The target was a pyridoxamine 5'-phosphate oxidase family protein from Chloroflexota.

Target sequence: MKQITRNIDLNAARDLLERVPRACIAFAHDDEPWAQPVALVWHDNRYRVGIPQTADLQPDSGQEVVLLVDEGIYFFDLRAIYIRGHVQPTEAPTNVPSGYTWFELLPLKTVAWDYGTLREVNDER

Starting nanobody binder, numbered sequentially along its chain: EVQLVESGGGLVQTGDSLRLSCAASGSTVDFYMQAWFRQAPGKQRELVARVFRDGSTEYADFAKVRFTISRDTAKQTVYLQMSSLRPEDTAVYYCAVFYGTFGYWGQGTQVTVSS

The predicted pose of the binder on its target:
Amino acid sequence: MKQITRNIDLNAARDLLERVPRACIAFAHDDEPWAQPVALVWHDNRYRVGIPQTADLQPDSGQEVVLLVDEGIYFFDLRAIYIRGHVQPTEAPTNVPSGYTWFELLPLKTVAWDYGTLREVNDER
Amino acid sequence: EVQLVESGGGLVQTGDSLRLSCAASGSTVDFYMQAWFRQAPGKQRELVARVFRDGSTEYADFAKVRFTISRDTAKQTVYLQMSSLRPEDTAVYYCAVFYGTFGYWGQGTQVTVSS
Repeated sequence: MKQITRNIDLNAARDLLERVPRACIAFAHDDEPWAQPVALVWHDNRYRVGIPQTADLQPDSGQEVVLLVDEGIYFFDLRAIYIRGHVQPTEAPTNVPSGYTWFELLPLKTVAWDYGTLREVNDER
Repeated sequence: EVQLVESGGGLVQTGDSLRLSCAASGSTVDFYMQAWFRQAPGKQRELVARVFRDGSTEYADFAKVRFTISRDTAKQTVYLQMSSLRPEDTAVYYCAVFYGTFGYWGQGTQVTVSS
């Protein structure tokens, strides 16, 4: 929620990139938005995204996508990291399962939110 | 693919100590987290202890005083030193490692503590 202005330091949301509670990408296809659950391996500040080979669609090389990594059960307890960037094909990371097509995400913009912090401020009616 | 081999379980008496070992075979993957879980008969699997990439550790309340997690990153081996064992510590102990979206689990090693 960009309007809530509870952006936090990326280091404070770093655990989301390491634990990957859930991850998806969004990209355009035929002028329509598409979303796909994905695997993520974030290591050495590289974002490698694994798209199941059984997925209906793959992004094109060079395509702009959004990667969202998030957790939470209730709206006020959500934490998320949003990464907009371009993808390019890459080799699979070491020791991952087969069945994925791998892309590296080259980030253009990264934003992190913690909606629990917004609730604690209490001035944002 | 990562394979985990646990060892060190067995039958011991109340008050004894045991050291569990978990060796990861395969390439030199830098895991985000390595952990021990346990599952007693009829209960859900529960975290015992975990160690993160930066070396920081976390323990379940029942383990904070009596158990110590440690690792040898060069050997990709994690240890659980258990002291002052009690019958309620009887469980199958599982090693787990986590790497991004992916988690890998061992087959478990039985620890049985008799009175």

All structures and effects described here came from computer prediction, and none was confirmed by experiment.

The first mutant carried aspartate in place of Gly100, in the binder's CDR3. The predicted effect was strongly negative. Gly100 had only grazed the target's Glu18, Arg19, Val20, Leu40 and Val41, and the mutant could not be placed on the target with confidence. Glycine has no side chain and can fit where other residues cannot, so the aspartate may have been crowded, with its charge uncomfortably near Glu18.

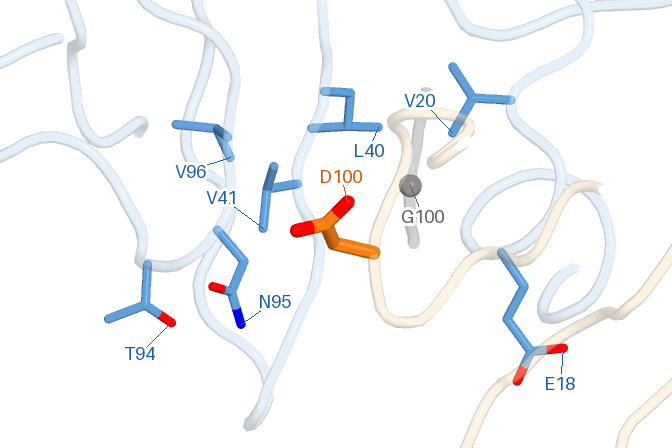
Aspartate in place of Gly100 near the target's Glu18, Val20, Leu40 and Val41, with the old residue in gray, the new in orange and the target in blue. These views use one predicted model apiece and draw its polar contacts as dashes; the text goes by what most predictions agree on, which may be fewer bonds.

Glutamine in place of Tyr104, also in CDR3, scored far below the running best, which was still the starting design. The tyrosine had formed a hydrogen bond to the backbone of the target's Asn95, and without it no reliable binding arrangement emerged. Glutamine can also donate hydrogen bonds, but it probably lacked the reach and rigidity of the phenol ring.

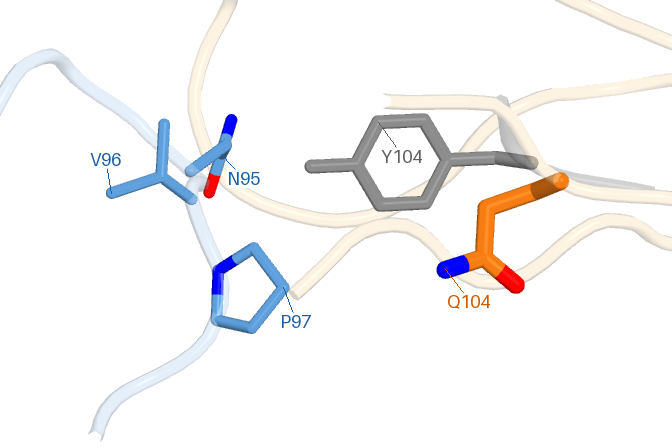
Glutamine in place of Tyr104, with the target's Asn95, Val96 and Pro97.

With lysine in place of Tyr32, in CDR1, predicted affinity was lower. Tyr32 had rested against the target's Glu18 and Arg19, whereas the mutant's position on the target was uncertain. Lysine might in principle pair with the glutamate, but a flexible chain was apparently a poor substitute for a broad ring.

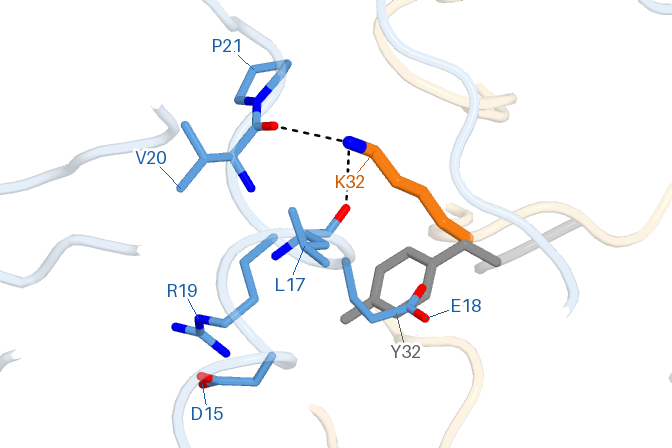
Lysine in place of Tyr32, with target residues including Asp15, Glu18 and Arg19.

Valine in place of Tyr32 was expected to give a much weaker binder. Again there was no dependable model of the complex. Valine is hydrophobic but short, and it probably could not cover the surface that tyrosine had offered to the target's Glu18 and Arg19.

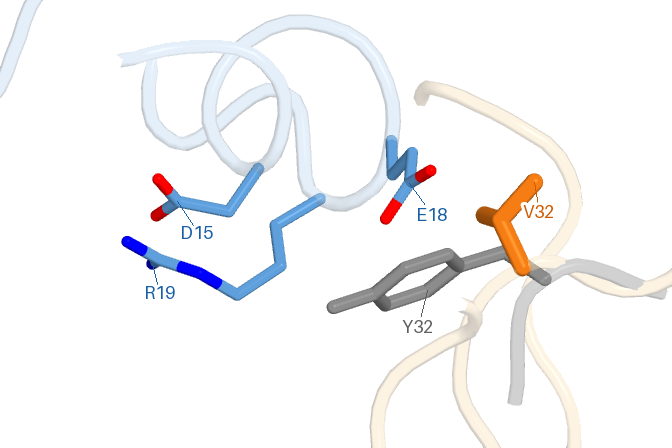
Valine in place of Tyr32, with the target's Asp15, Glu18 and Arg19.

Tyrosine in place of the binder's Gly100 was predicted to destabilize the complex severely. The glycine's light contacts gave way to a complex that could not be modelled with confidence. Since a neutral ring had fared as poorly as aspartate, lack of room or a need for glycine's backbone flexibility seemed a better explanation than charge alone.

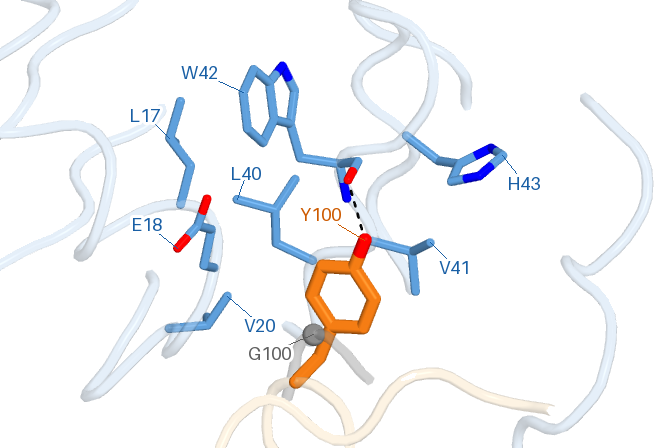
Tyrosine in place of Gly100, with target residues including Glu18, Val20, Leu40 and Val41.

For asparagine in place of Phe31, in CDR1, the predicted effect was positive. The phenylalanine had made no consistent contact with the target, while the asparagine lay against the target's His43 and formed a hydrogen bond with it. The binder's Arg53 also gained packing against Glu18 and a hydrogen bond to the backbone of Trp42. A small amide plausibly suited the polar histidine better than an unengaged hydrophobic ring. This mutant became the running best.

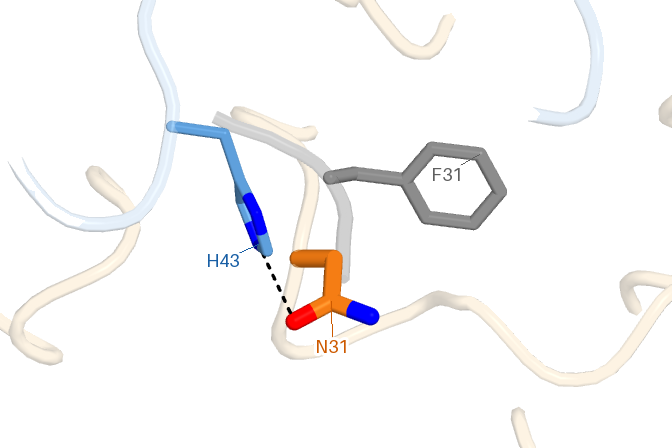
Asparagine in place of Phe31 beside the target's His43, with the old binder laid onto the new pose.

A mutant with glutamine in place of Phe52, in CDR2, scored below the running best. Phe52 had packed against both Asp15 and Glu18 on a target helix, and glutamine kept only the Glu18 contact. The binder's Asp54 gained contact with Arg14, evidently without making up the difference. Even charged residues have nonpolar carbon atoms, and the flat ring probably covered these better.

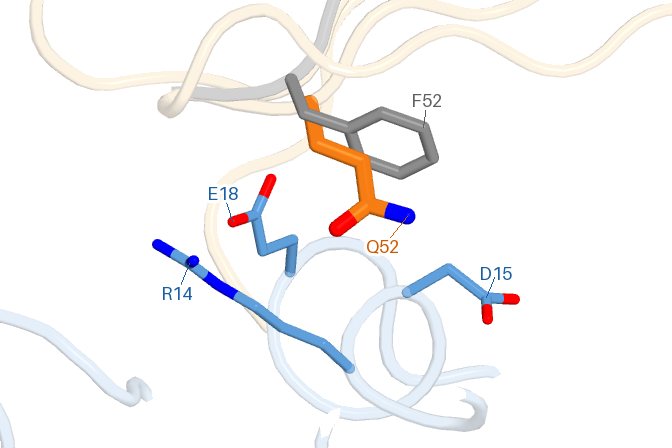
Glutamine in place of Phe52, with the target's Arg14, Asp15 and Glu18.

Isoleucine in place of Tyr99, in CDR3, was predicted to stabilize the complex. Tyr99 had touched the target's Val41, His43 and Val96; isoleucine kept Val41 and exchanged the others for Asn95. The gain came even though the binder's Asn31 lost its hydrogen bond to His43. A compact, branched hydrophobe may have fitted better between the Val41 strand and the Asn95 loop. The mutation joined Asn31 in the running best.

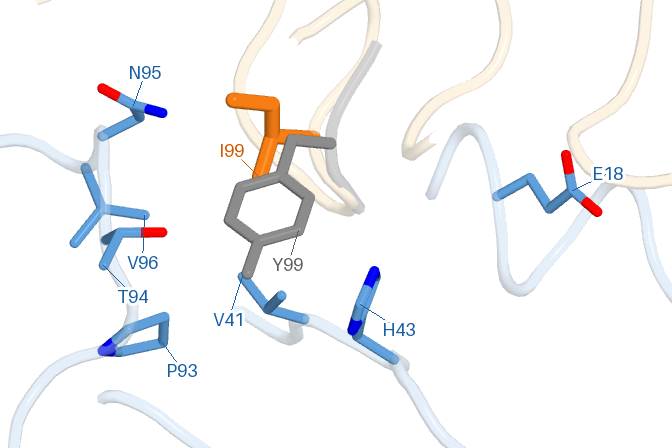
Isoleucine in place of Tyr99, with target residues including Val41, His43, Asn95 and Val96.

Serine in place of Arg53, in CDR2, raised the predicted affinity. The arginine had packed against the target's Glu18 and Trp42 and bonded to the Trp42 backbone. Serine gave up those contacts, kept a backbone hydrogen bond to Glu18, and added hydrogen bonds to Arg14 and Glu18. Nearby, the binder's Asn31 regained its bond to His43, and both Asn31 and Tyr32 settled against that histidine. The small hydroxyl side chain may have let both loops sit more snugly, while removing a positive charge near Arg14. The running best now held Asn31, Ser53 and Ile99.

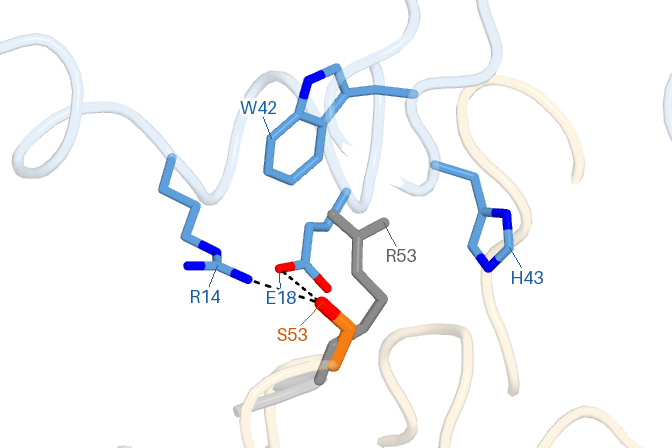
Serine in place of Arg53, with the target's Arg14, Glu18, Trp42 and His43.

The mutant with asparagine in place of the binder's Gly100 was expected to be a weaker binder. In the running best, the glycine made backbone-to-backbone hydrogen bonds with the target's Glu18 and Val20. Asparagine instead bonded to the backbone of Leu17, Glu18 and Trp42 and packed against Val41 and Trp42. Meanwhile, the binder's Arg50 lost its salt bridge to Asp15 and came near the like-charged Arg19. Making room for a side chain seemed to have shifted the binder, at a cost the new contacts did not repay.

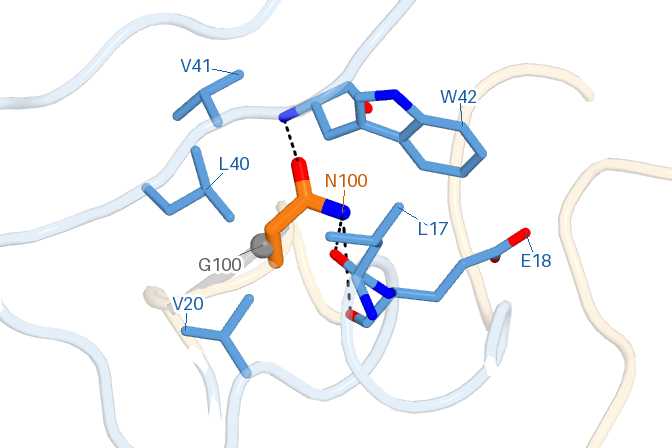
Asparagine in place of Gly100, with target residues including Leu17, Glu18, Val20 and Trp42.

Predicted affinity was far lower with methionine in place of Phe102, in the binder's CDR3. The phenyl ring had nestled among the target's Ala39, Val41, Val96, Pro97, Tyr100 and Trp102, whereas methionine reached only Val96 and Pro97. Both side chains are hydrophobic, so the loss suggested that this pocket needed the breadth and rigidity of an aromatic ring.

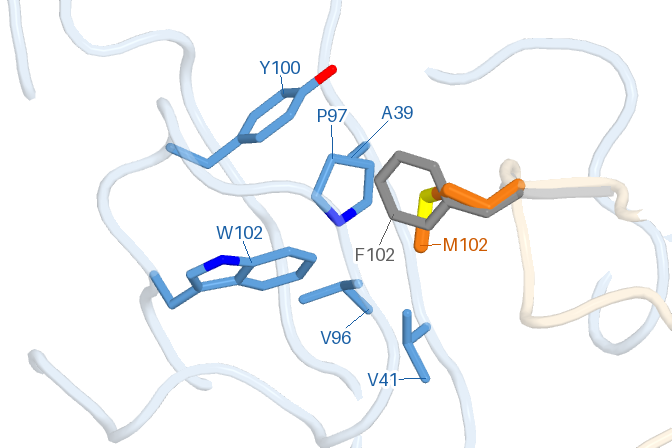
Methionine in place of Phe102, with the target's Ala39, Val41, Val96, Pro97, Tyr100 and Trp102.

Histidine in place of Tyr104 had a negative predicted effect. The tyrosine's hydrogen bond to the backbone of the target's Asn95 dwindled to a glancing contact, probably because the smaller ring fell short. The binder's Ser27 gained a bond to Asn95, but its Asn31 lost the bond to His43, and its Arg50 approached the positive charge of the target's Arg19.

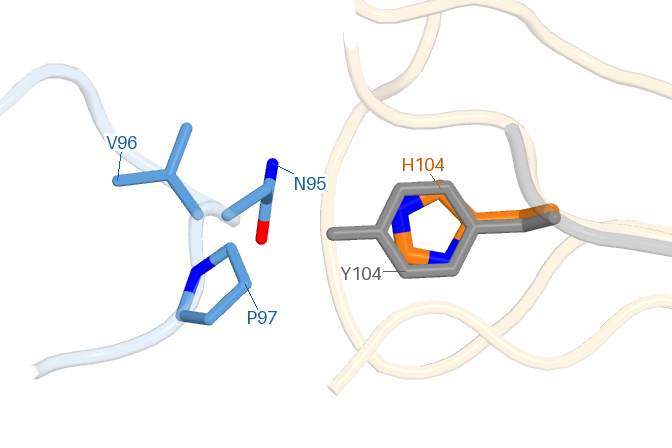
Histidine in place of Tyr104, with the target's Asn95, Val96 and Pro97.

Aspartate in place of Ile99 scored far below the running best. Isoleucine had packed against the target's Val41 and Asn95, and the mutant had no trustworthy placement. A carboxylate pressed against valine would give up water without gaining a partner, which may explain the size of the loss.

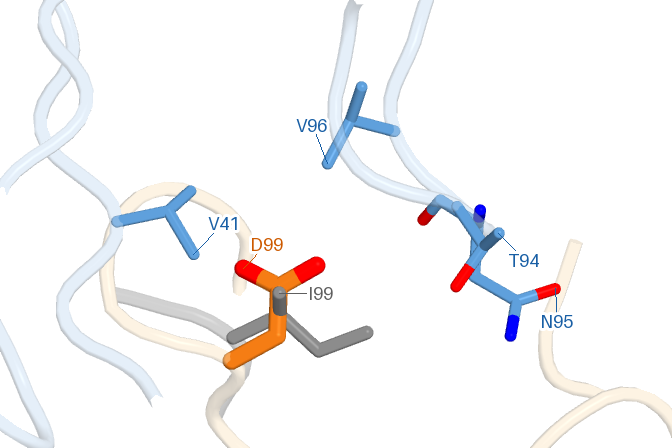
Aspartate in place of Ile99 near the target's Val41 and Asn95, with the mutant laid onto the earlier design's pose.

Alanine in place of Asp54, in CDR2, was predicted to destabilize the complex greatly. The aspartate had lain against the target's Arg14 in a salt bridge, and alanine made no lasting contact. The binder also lost the Arg50 salt bridge to Asp15, the Ser53 bond to Arg14 and the Phe98 packing on Arg19. Its Phe52 and Glu58 gained packing and a salt bridge, respectively, with the target's Arg19, but Arg50 drew near that same positive charge. The original charge pair had apparently held CDR2 in register along the helix.

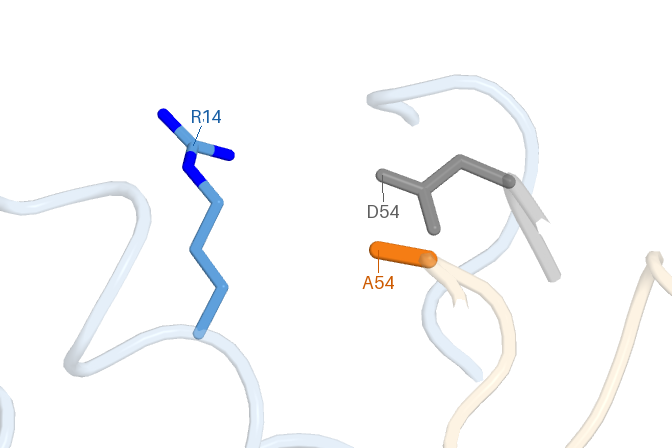
Alanine in place of Asp54, with the target's Arg14.

Methionine in place of Tyr32 lowered the predicted affinity. In the running best, Tyr32 leaned on the target's His43. Methionine found no regular partner, and the neighboring Asn31 lost its hydrogen bond to that histidine. Although the tyrosine's partners had changed since the starting design, the lysine, valine and methionine results all suggested that its ring mattered, perhaps partly by supporting CDR1.

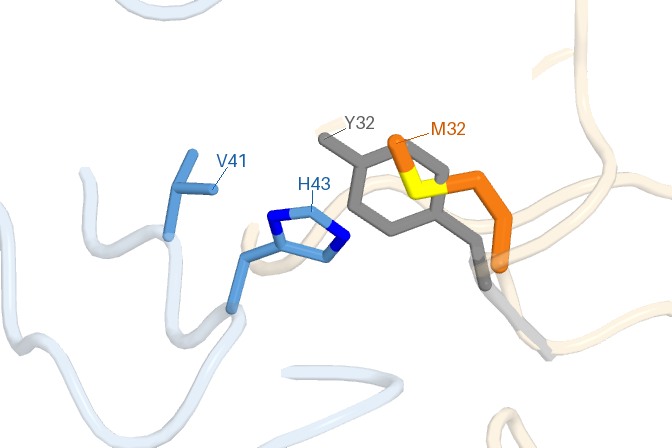
Methionine in place of Tyr32, with the target's Val41 and His43.

With alanine in place of Gly26, in CDR1, the predicted effect was essentially neutral. The glycine had no persistent target contact, and the added methyl group merely brushed the target's Asn95. This position seemed too peripheral for so small a change to matter, and the running best kept its glycine.

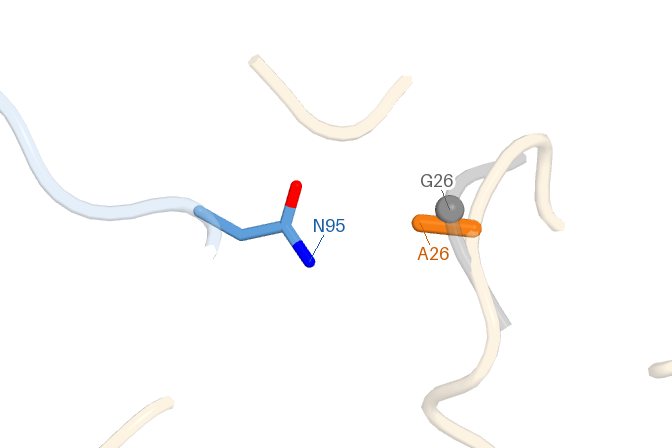
Alanine in place of Gly26, with the target's Asn95.

Tyrosine in place of Ile99, a return to the starting residue, scored below the running best. The ring kept the contact with the target's Val41 but touched Pro93 and Val96 instead of Asn95. The binder's Tyr32 gained a hydrogen bond to Asn95 while leaving His43, and its framework residue Val2 lost contact with Asn95. Isoleucine was thus preferred with either arginine or serine at binder position 53, probably because the bulkier tyrosine disturbed the packing around it.

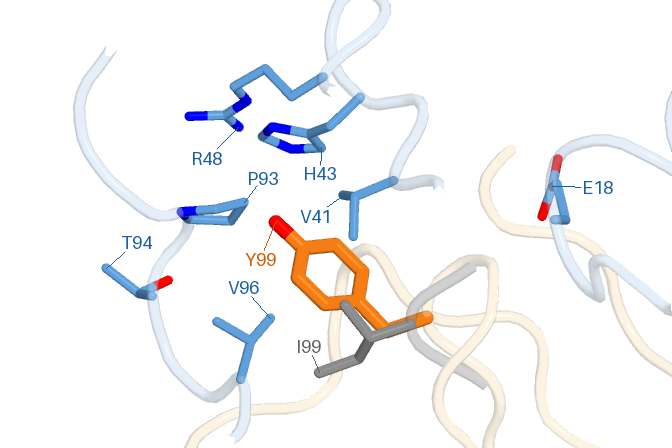
Tyrosine in place of Ile99, with target residues including Val41, His43, Pro93 and Val96.

Aspartate in place of Tyr104 was expected to make a weaker binder. The hydrogen bond to the backbone of the target's Asn95 disappeared, and the short aspartate did not consistently reach the target. The binder's Val2 also parted from Asn95, and its Tyr32 from His43. As with glutamine and histidine, polarity without tyrosine's length and shape seemed insufficient.

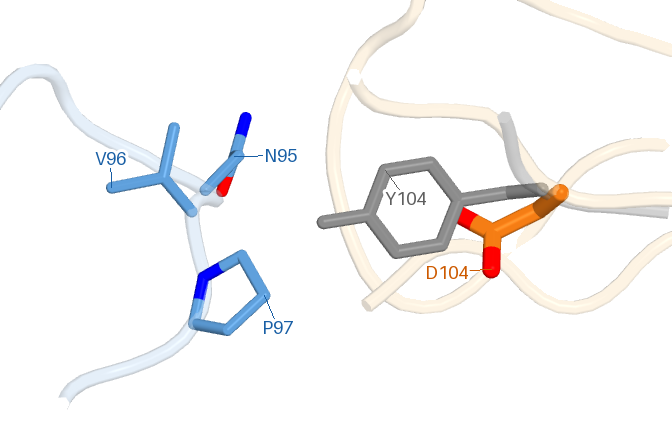
Aspartate in place of Tyr104, with the target's Asn95, Val96 and Pro97.

The best design overall carried asparagine in place of Phe31, serine in place of Arg53 and isoleucine in place of Tyr99. It scored far above the starting design, and its interface was predicted with confidence.

Final binder sequence: EVQLVESGGGLVQTGDSLRLSCAASGSTVDNYMQAWFRQAPGKQRELVARVFSDGSTEYADFAKVRFTISRDTAKQTVYLQMSSLRPEDTAVYYCAVFIGTFGYWGQGTQVTVSS

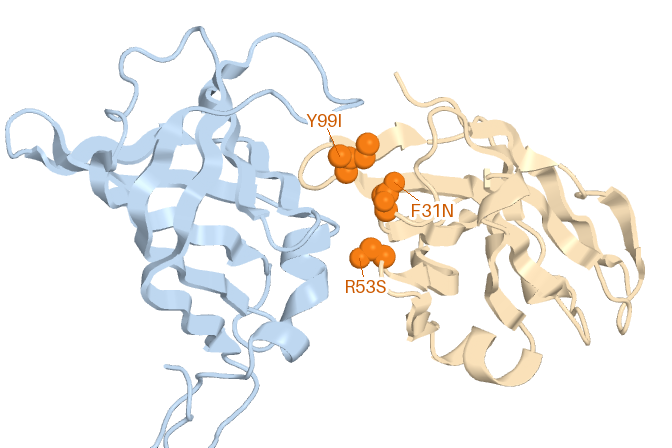
The whole final complex, with the target in pale blue, the binder in pale orange and the side chains that differ from the start as orange spheres.

The predictions favored a binder whose CDR3 fitted closely against the target's strands and adjoining loops. Position 102 called for phenylalanine, filling the pocket lined by the target's Ala39, Val41, Val96, Pro97, Tyr100 and Trp102. Position 99 suited a compact hydrophobe against Val41, and position 104 a tyrosine reaching the Asn95 backbone. Glycine at binder position 100 allowed backbone pairing with the target's Glu18 and Val20. The binder's Thr101, never mutated, bonded to the Leu40 backbone.

Along the target's helix, the predictions favored an acidic residue at binder position 54 facing Arg14, a small hydrogen-bonding residue at 53, and an aromatic ring at 52 across Asp15 and Glu18. The binder's Arg50 was not varied, but it paired with Asp15 in the best design and strayed toward Arg19 in several lower-scoring mutants. The target's His43 was best served by a small amide at binder position 31 beside a tyrosine at 32.

The changes to avoid, by these predictions, were adding a side chain at binder position 100, placing a negative charge or a bulky ring at 99, removing the carboxylate at 54, and trading the aromatic residues at 32, 52, 102 or 104 for smaller or more flexible ones.